The target is a LysM domain-containing protein from leotiomyceta, possibly just one domain of it.

Target sequence: MRFDVVFVLSSFLGVSDALRRGCKMNPNHKGEGWYYATSIDTVENVAADFCTNPSVVRQWNNLKGELMPGMSVKVPCRARHRDCRKNTPTDGAYVIVRGDTLGSIAEDFCTNADSLQAMNSGTIKNKDFIQPGWVIQVPCSWN

Starting minibinder sequence: QLTPAQRARYRRYFIRRLREYFRELRRAARAGDEDDFQDARMMIENALEHGQPEWGLSDEEVERIARA

Co-folded model of the target and the binder:
Amino acid sequence: MRFDVVFVLSSFLGVSDALRRGCKMNPNHKGEGWYYATSIDTVENVAADFCTNPSVVRQWNNLKGELMPGMSVKVPCRARHRDCRKNTPTDGAYVIVRGDTLGSIAEDFCTNADSLQAMNSGTIKNKDFIQPGWVIQVPCSWN
Amino acid sequence: QLTPAQRARYRRYFIRRLREYFRELRRAARAGDEDDFQDARMMIENALEHGQPEWGLSDEEVERIARA
């Protein structure tokens, strides 16, 4: 396994291109956390990245206008590691890796296994059988 | 990417917000409101981790903001 090269490249590229937004988890309220807003963020893109909608973000933060850079924004927050490469306005490519299930992939991409299968009906014939190396379409509106 | 004017404006917003977070922390502490206290603490930690280096705030400036 070329463990060192993959780790280094992923870390370097991830830092420079920050494709999925990170959040600081709240240890006292599981599922909630804090995102630091940047100059390129909108309520819409932040909500999409964190698998929620703009009204929830606005309500949780008493936000009436646009996000301002430097805000600590309360968002739904959980561990996730998958990202996508956008290839349409709303969707992008994801390469299946060892240990993936359709359900866990779908959860990271703010959807469900049935919808993900429907998006990929030419490749995914059975939700329980996916293989590492397959390239599939996933929702990817935050990139 | 930010113009100097945009940068100055966003820096002022950040400082104002950080001051508000510290004021809320003190208010929640005096009120014994543990949930609000922890929220404020996390907002401050988040802001300092990302915003202190981004906007070039010294530790002395952060201390002044915290006490204001």

All structures and binding effects described here are inferred by computation, not observed in experiments.

## Mutant 1: R17F

Q: With the starting design as the reference, what does R17F do in the binder's first helix?

A: It is predicted to weaken binding greatly. In the reference, R17 lies against target M71, whereas the mutant cannot be placed reliably on the target. Phenylalanine is often a good partner for methionine, but this site may need arginine's flexible stem or its charged tip.

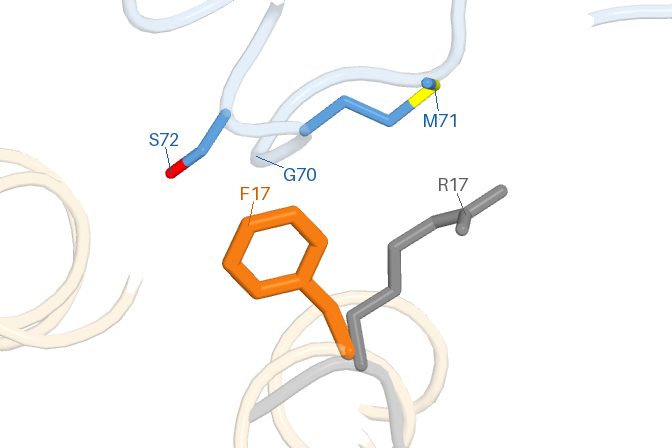
R17F overlaid on the reference pose near target G70, M71 and S72, with the old side chain in gray, the new one in orange and target residues in blue. Dashes in these pictures mark polar contacts in a single prediction; the text follows the consensus of the predictions, so the two can differ.

## Mutant 2: E54Q

Q: What happens when E54Q turns an acid in the binder's second helix into an amide?

A: The modelled interaction gets weaker. Q54 keeps the hydrogen bond that E54 makes to target Y36 and also rests against that tyrosine. Elsewhere, binder R17 loses contact with target M71. That loss may contribute, but the local contacts do not explain the decline.

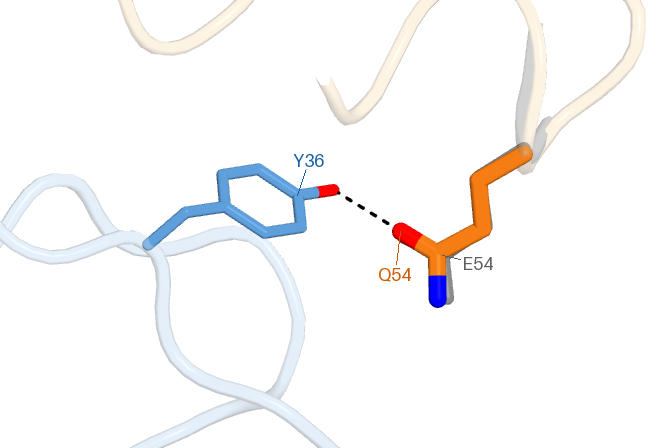
E54Q beside target Y36.

## Mutant 3: R9A/Y10T/Y21W

Q: How does the binder fare with R9A/Y10T/Y21W, all in the first helix?

A: It scores far below the reference, and its position on the target becomes uncertain. Binder R9 has no lasting contact to lose, but Y10 covers target M68 and P69, while Y21 leans on target S72 and hydrogen-bonds to its backbone. Threonine has much less reach than tyrosine, and tryptophan lacks its hydroxyl. Either change could matter, though the replacements are not tested separately.

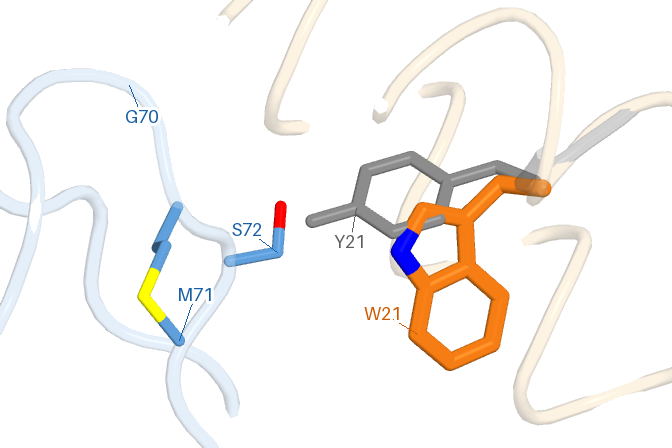
Y21W overlaid on the reference pose near target G70, M71 and S72.

## Mutant 4: H50R

Q: What is the effect of H50R in the second helix?

A: Predicted binding is weaker. Like the histidine, R50 sits against target Y36, but binder R17 loses its contact with target M71, and binder N46 its contact with target W34. The longer, charged side chain may shift how the binder sits, so keeping the local contact is not enough.

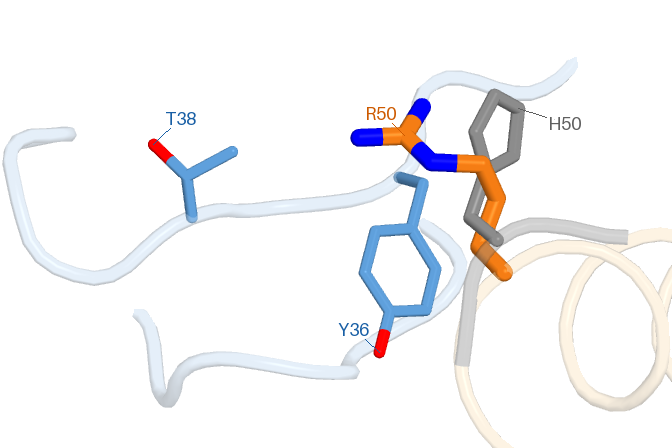
H50R with target Y36 and T38.

## Mutant 5: Y10N/D35Q/W55F

Q: What follows from Y10N/D35Q/W55F, which alters both helices?

A: The modelled interaction gets much weaker, and no dependable binding arrangement emerges. In the reference, Y10 contacts target M68 and P69, D35 only grazes target H29, and W55 hydrogen-bonds to target Y36. Phenylalanine's side chain cannot make that bond, and asparagine offers little nonpolar surface. This mutant shares the loss of Y10 with mutant 3, which suggests that the ring matters without proving it.

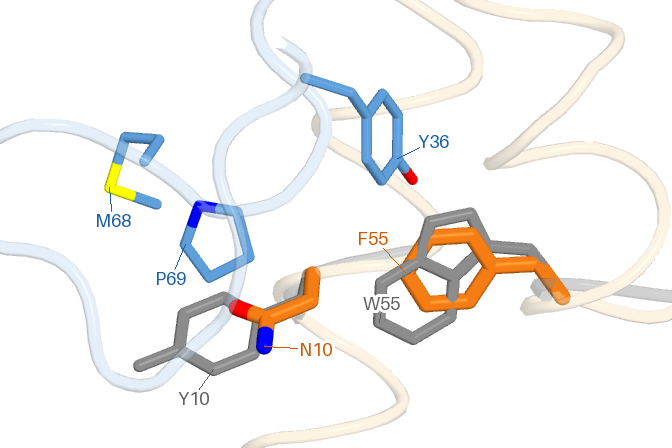
Y10N and W55F with target Y36, M68 and P69.

## Mutant 6: N46V

Q: What does N46V do in the middle of the second helix?

A: It is predicted to strengthen binding, and the mutant becomes the reference. N46 touches target W34 and hydrogen-bonds to target S72. Valine gives up that bond but nestles among target K24, W34 and Y36. Two aromatic rings and a lysine's hydrocarbon stem make a largely nonpolar setting, which probably suits valine better than an amide.

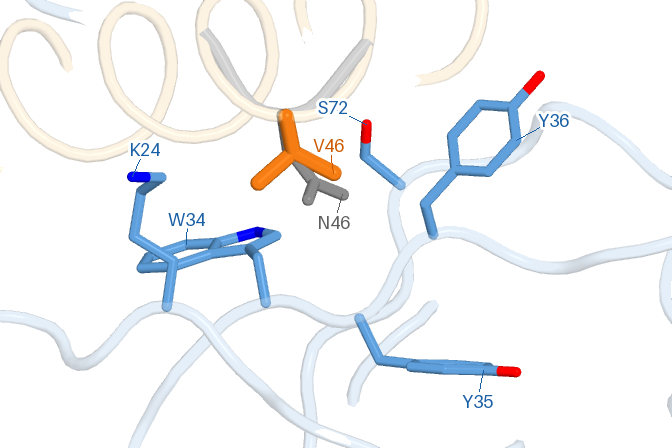
N46V among target K24, W34, Y35, Y36 and S72, with the earlier binder overlaid on the new pose.

## Mutant 7: F22M/E45K/G51K

Q: How does F22M/E45K/G51K compare with the reference, which now carries V46?

A: It scores far lower, with no trustworthy placement on the target. Binder F22 has no persistent target contact, E45 only brushes target K24, and G51 only brushes target Y36, so lost contacts explain little. A lysine at 45 might repel target K24, or the other replacements might disturb the binder's own shape.

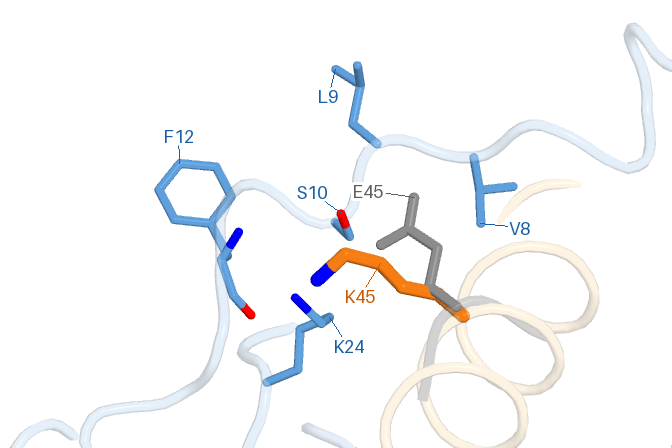
E45K overlaid on the reference pose, with target V8, L9, S10, F12 and K24.

## Mutant 8: W55Y

Q: What comes of exchanging one aromatic residue for another in W55Y?

A: The modelled interaction gets stronger, so Y55 joins V46 in the reference. W55 hydrogen-bonds to target Y36, whereas Y55 makes only slight contact with it. That bond is evidently dispensable in the model. The contacts do not account for the gain, although a smaller ring may be easier to accommodate here.

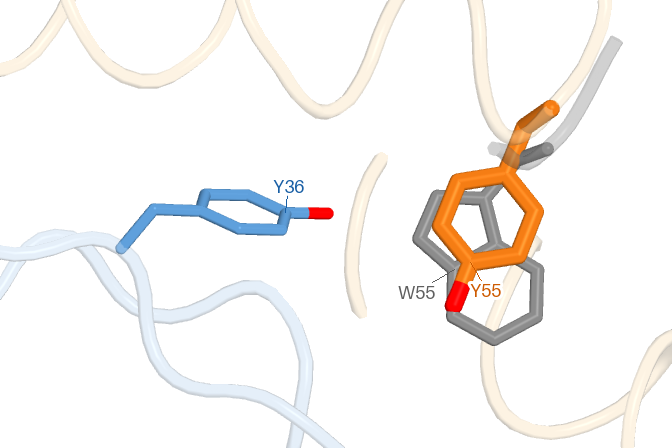
W55Y beside target Y36.

## Mutant 9: F14G/E45L/E54L

Q: What happens to the binder with F14G/E45L/E54L?

A: Predicted binding is much weaker. In the reference, F14 lies against target Y36 and G70, E45 rests on target K24, and E54 hydrogen-bonds to target Y36. G14 and L45 hold no steady contact, L54 merely skims Y36, and binder Y10 also loses target M68. Glycine removes a ring and tends to destabilize helices, while the leucines remove polar groups. Any of these changes could contribute.

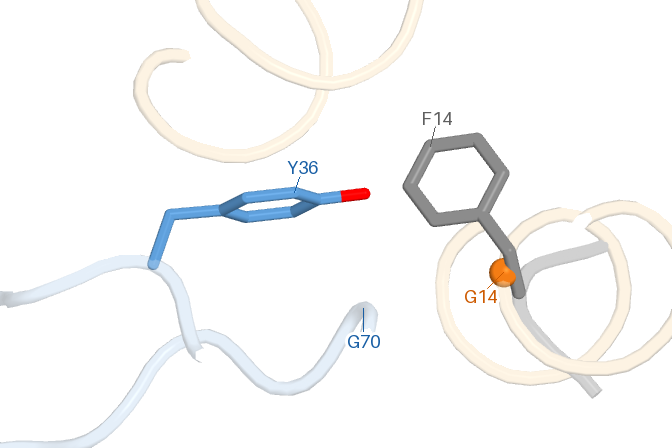
F14G with target Y36 and G70.

## Mutant 10: Y13W/M43K/V46I

Q: Where does Y13W/M43K/V46I stand relative to the reference?

A: It scores about the same and is not carried forward. W13 keeps the contact with target M68. K43 lies against target W34 and S72 and retains the backbone hydrogen bond to S72, its long stem perhaps standing in for methionine. I46 adds target Y35 and S72 to valine's partners.

Elsewhere, binder D35 gains packing with target H29 and binder M42 with target M25, while binder E45 loses target K24. The broader contact brings no net benefit, though opposing effects could be cancelling.

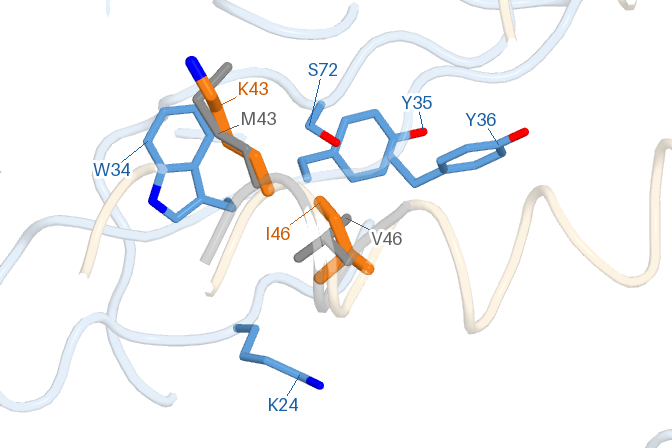
V46I and M43K with target K24, W34, Y35, Y36 and S72.

## Mutant 11: D35E

Q: What does lengthening an acid in the second helix with D35E achieve?

A: Predicted binding is essentially unchanged, and D35 stays. In the current reference, D35 hydrogen-bonds to H29 in a target loop. Glutamate preserves the bond and adds some packing against the histidine, so either acid seems able to serve.

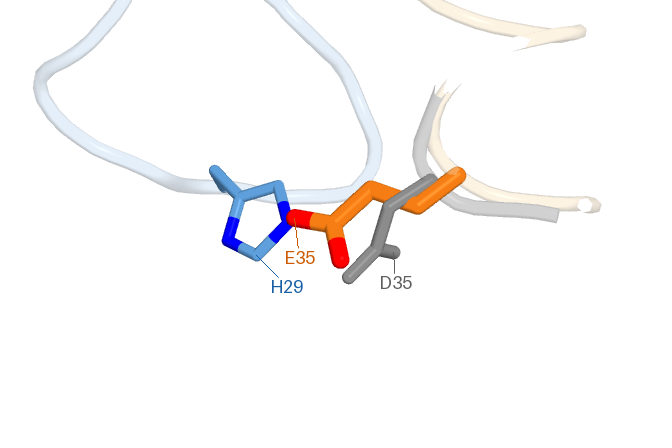
D35E beside target H29.

## Mutant 12: V46D

Q: How does the design respond to V46D?

A: The modelled interaction gets far weaker, and the binder has no well-defined place on the target. V46 sits among target K24, W34 and Y36. Aspartate might seem a partner for the lysine, but shielding its charge from water beside two aromatic rings is probably costly. This reading agrees with valine outscoring asparagine and with isoleucine being tolerated in mutant 10.

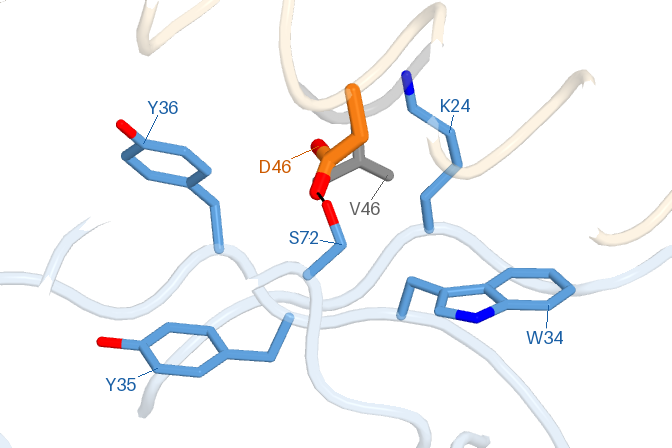
V46D with target K24, W34, Y35, Y36 and S72.

## Mutant 13: F14W

Q: What is the result of a larger ring in the first helix, F14W?

A: The mutant scores level with the reference, which keeps F14. Both rings contact target Y36 and G70, and in the mutant binder Y13 also reaches target M71. There appears to be room for either aromatic side chain, with no reward for extra bulk.

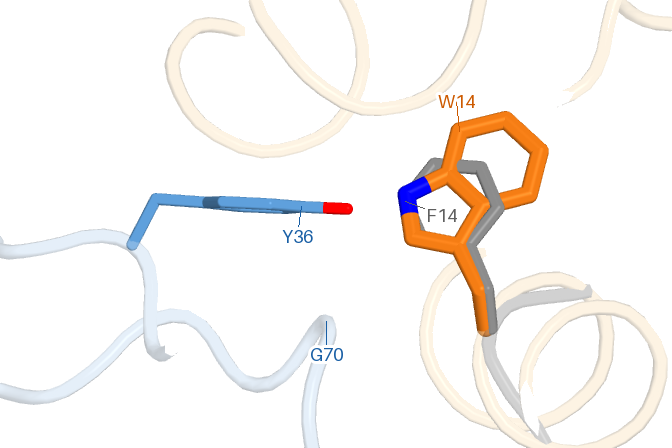
F14W with target Y36 and G70, the earlier binder overlaid on the new pose.

## Mutant 14: R17E/E49R/E54Y

Q: What do the charge changes in R17E/E49R/E54Y do?

A: They are predicted to weaken binding sharply, leaving the arrangement of the complex in doubt. In the reference, R17 only lightly meets target M71, E49 forms a salt bridge with target K24, and E54 hydrogen-bonds to target Y36. Arginine at 49 would turn an attraction into a repulsion, a plausible cause. However, replacing R17 alone is very costly in mutant 1, so the blame cannot be assigned to one position.

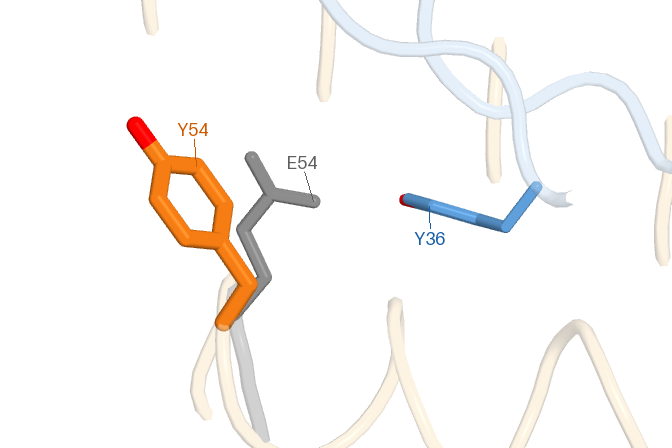
E54Y overlaid on the reference pose beside target Y36.

## Mutant 15: E45D

Q: What does shortening an acid in the second helix with E45D do?

A: Predicted binding stays about the same, and E45 is retained. Glutamate rests against target K24, while aspartate hardly reaches it. Close packing here seems to matter little, at least while the negative charge remains.

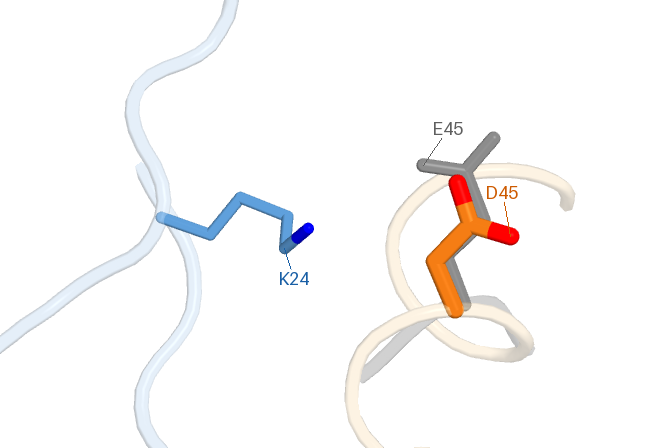
E45D beside target K24.

## Mutant 16: R9I/M42Q/H50W

Q: How does the binder do with R9I/M42Q/H50W?

A: It scores below the reference. I9 loses arginine's faint contact with target M68. M42 spans target K24, P27 and W34, but the more polar Q42 keeps only W34. W50 retains target Y36 and also reaches target R21.

Other contacts shift too: binder R17 settles against target M71, binder V46 meets target S72, and the salt bridge to target K24 passes from binder E49 to E45. Reduced packing at 42 and extra bulk at 50 are both possible causes of the decline.

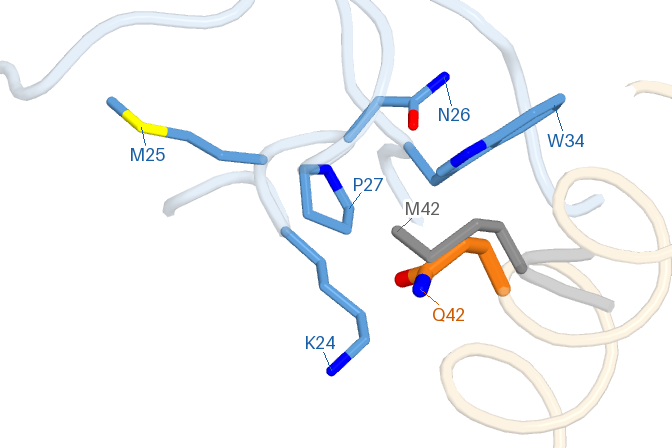
M42Q with target K24, M25, N26, P27 and W34.

## Mutant 17: Q38N/A47G/E54Q

Q: What is the effect of Q38N/A47G/E54Q, all in the second helix?

A: Predicted binding is stronger, and all three replacements enter the reference. The local contacts hardly change. Before and after, binder residue 38 grazes target N28, residue 47 grazes target Y36 and S72, and residue 54 hydrogen-bonds to Y36. Binder Y13 gains contact with target M71, but that also occurs without benefit in mutant 13.

The contacts therefore leave the gain unexplained. E54Q alone scores below the starting design, so its effect may depend on the surrounding sequence, or the other replacements may outweigh it.

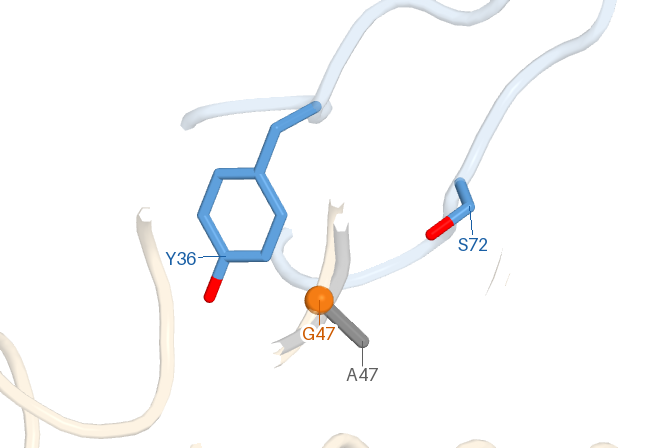
A47G with target Y36 and S72.

## Mutant 18: H50L

Q: What happens when H50L puts a nonpolar side chain in place of the histidine?

A: The modelled interaction gets much weaker. H50 lies against target Y36, and with leucine the binder can no longer be positioned with any certainty. Arginine also scores lower here, as does the mutant containing tryptophan. Histidine's small, flat, polar ring may fit this tyrosine in a way the others cannot.

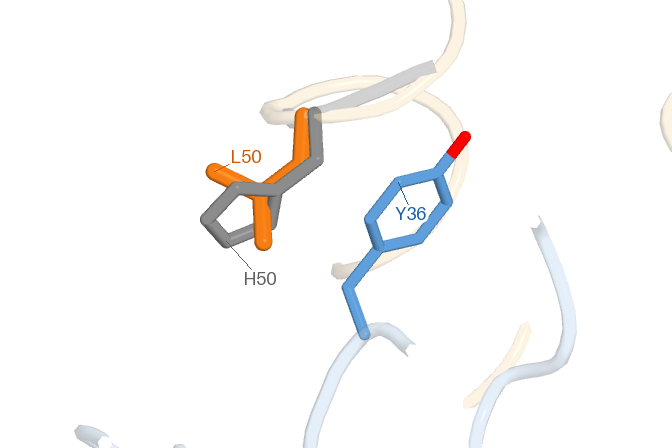
H50L overlaid on the reference pose beside target Y36.

## The resulting design

The best design overall is mutant 17, which carries Q38N/N46V/A47G/E54Q/W55Y. It scores far above the starting design, and its interface is predicted with confidence.

Final sequence: QLTPAQRARYRRYFIRRLREYFRELRRAARAGDEDDFNDARMMIEVGLEHGQPQYGLSDEEVERIARA

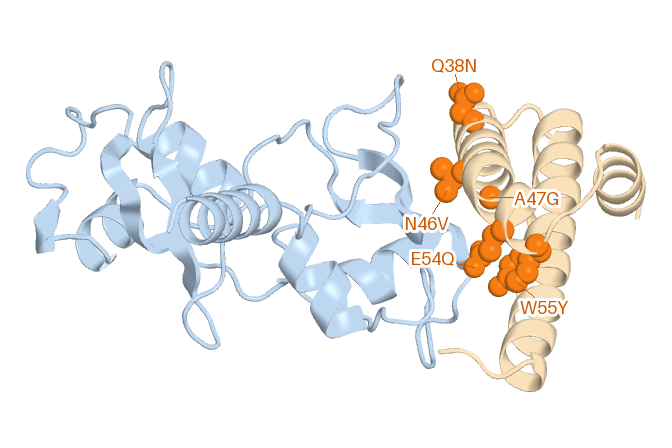
The whole final complex, with the target in pale blue, the binder in pale orange and side chains that differ from the start as orange spheres.

## What this target wants

The predictions favor a second helix that covers the target's W34 and Y36 strand and the nearby K24. The clearest preferences are a branched, nonpolar residue at binder position 46 and histidine at 50. Binder M42 and M43 add packing against W34, though lysine at 43 is tolerated in one combination. Around these, binder D39 and E49 form salt bridges with target K74 and K24, and Q54 hydrogen-bonds to target Y36. Tyrosine is favored over tryptophan at 55, and either acid serves at 35 and 45.

On the first helix, the favored designs lay aromatic residues at 10, 13 and 14 along target M68 to M71, with 14 also meeting Y36. They keep binder R17 beside target M71, and binder Y21 bonded to the backbone of target S72.

The predictions argue against aspartate at 46, leucine or arginine at 50, and phenylalanine at 17. Less certainly, because the evidence comes from combined replacements, they discourage removing the rings at 10 and 14, replacing Y21 or M42, and placing positive charges near target K24. Added contacts alone do not reliably strengthen predicted binding.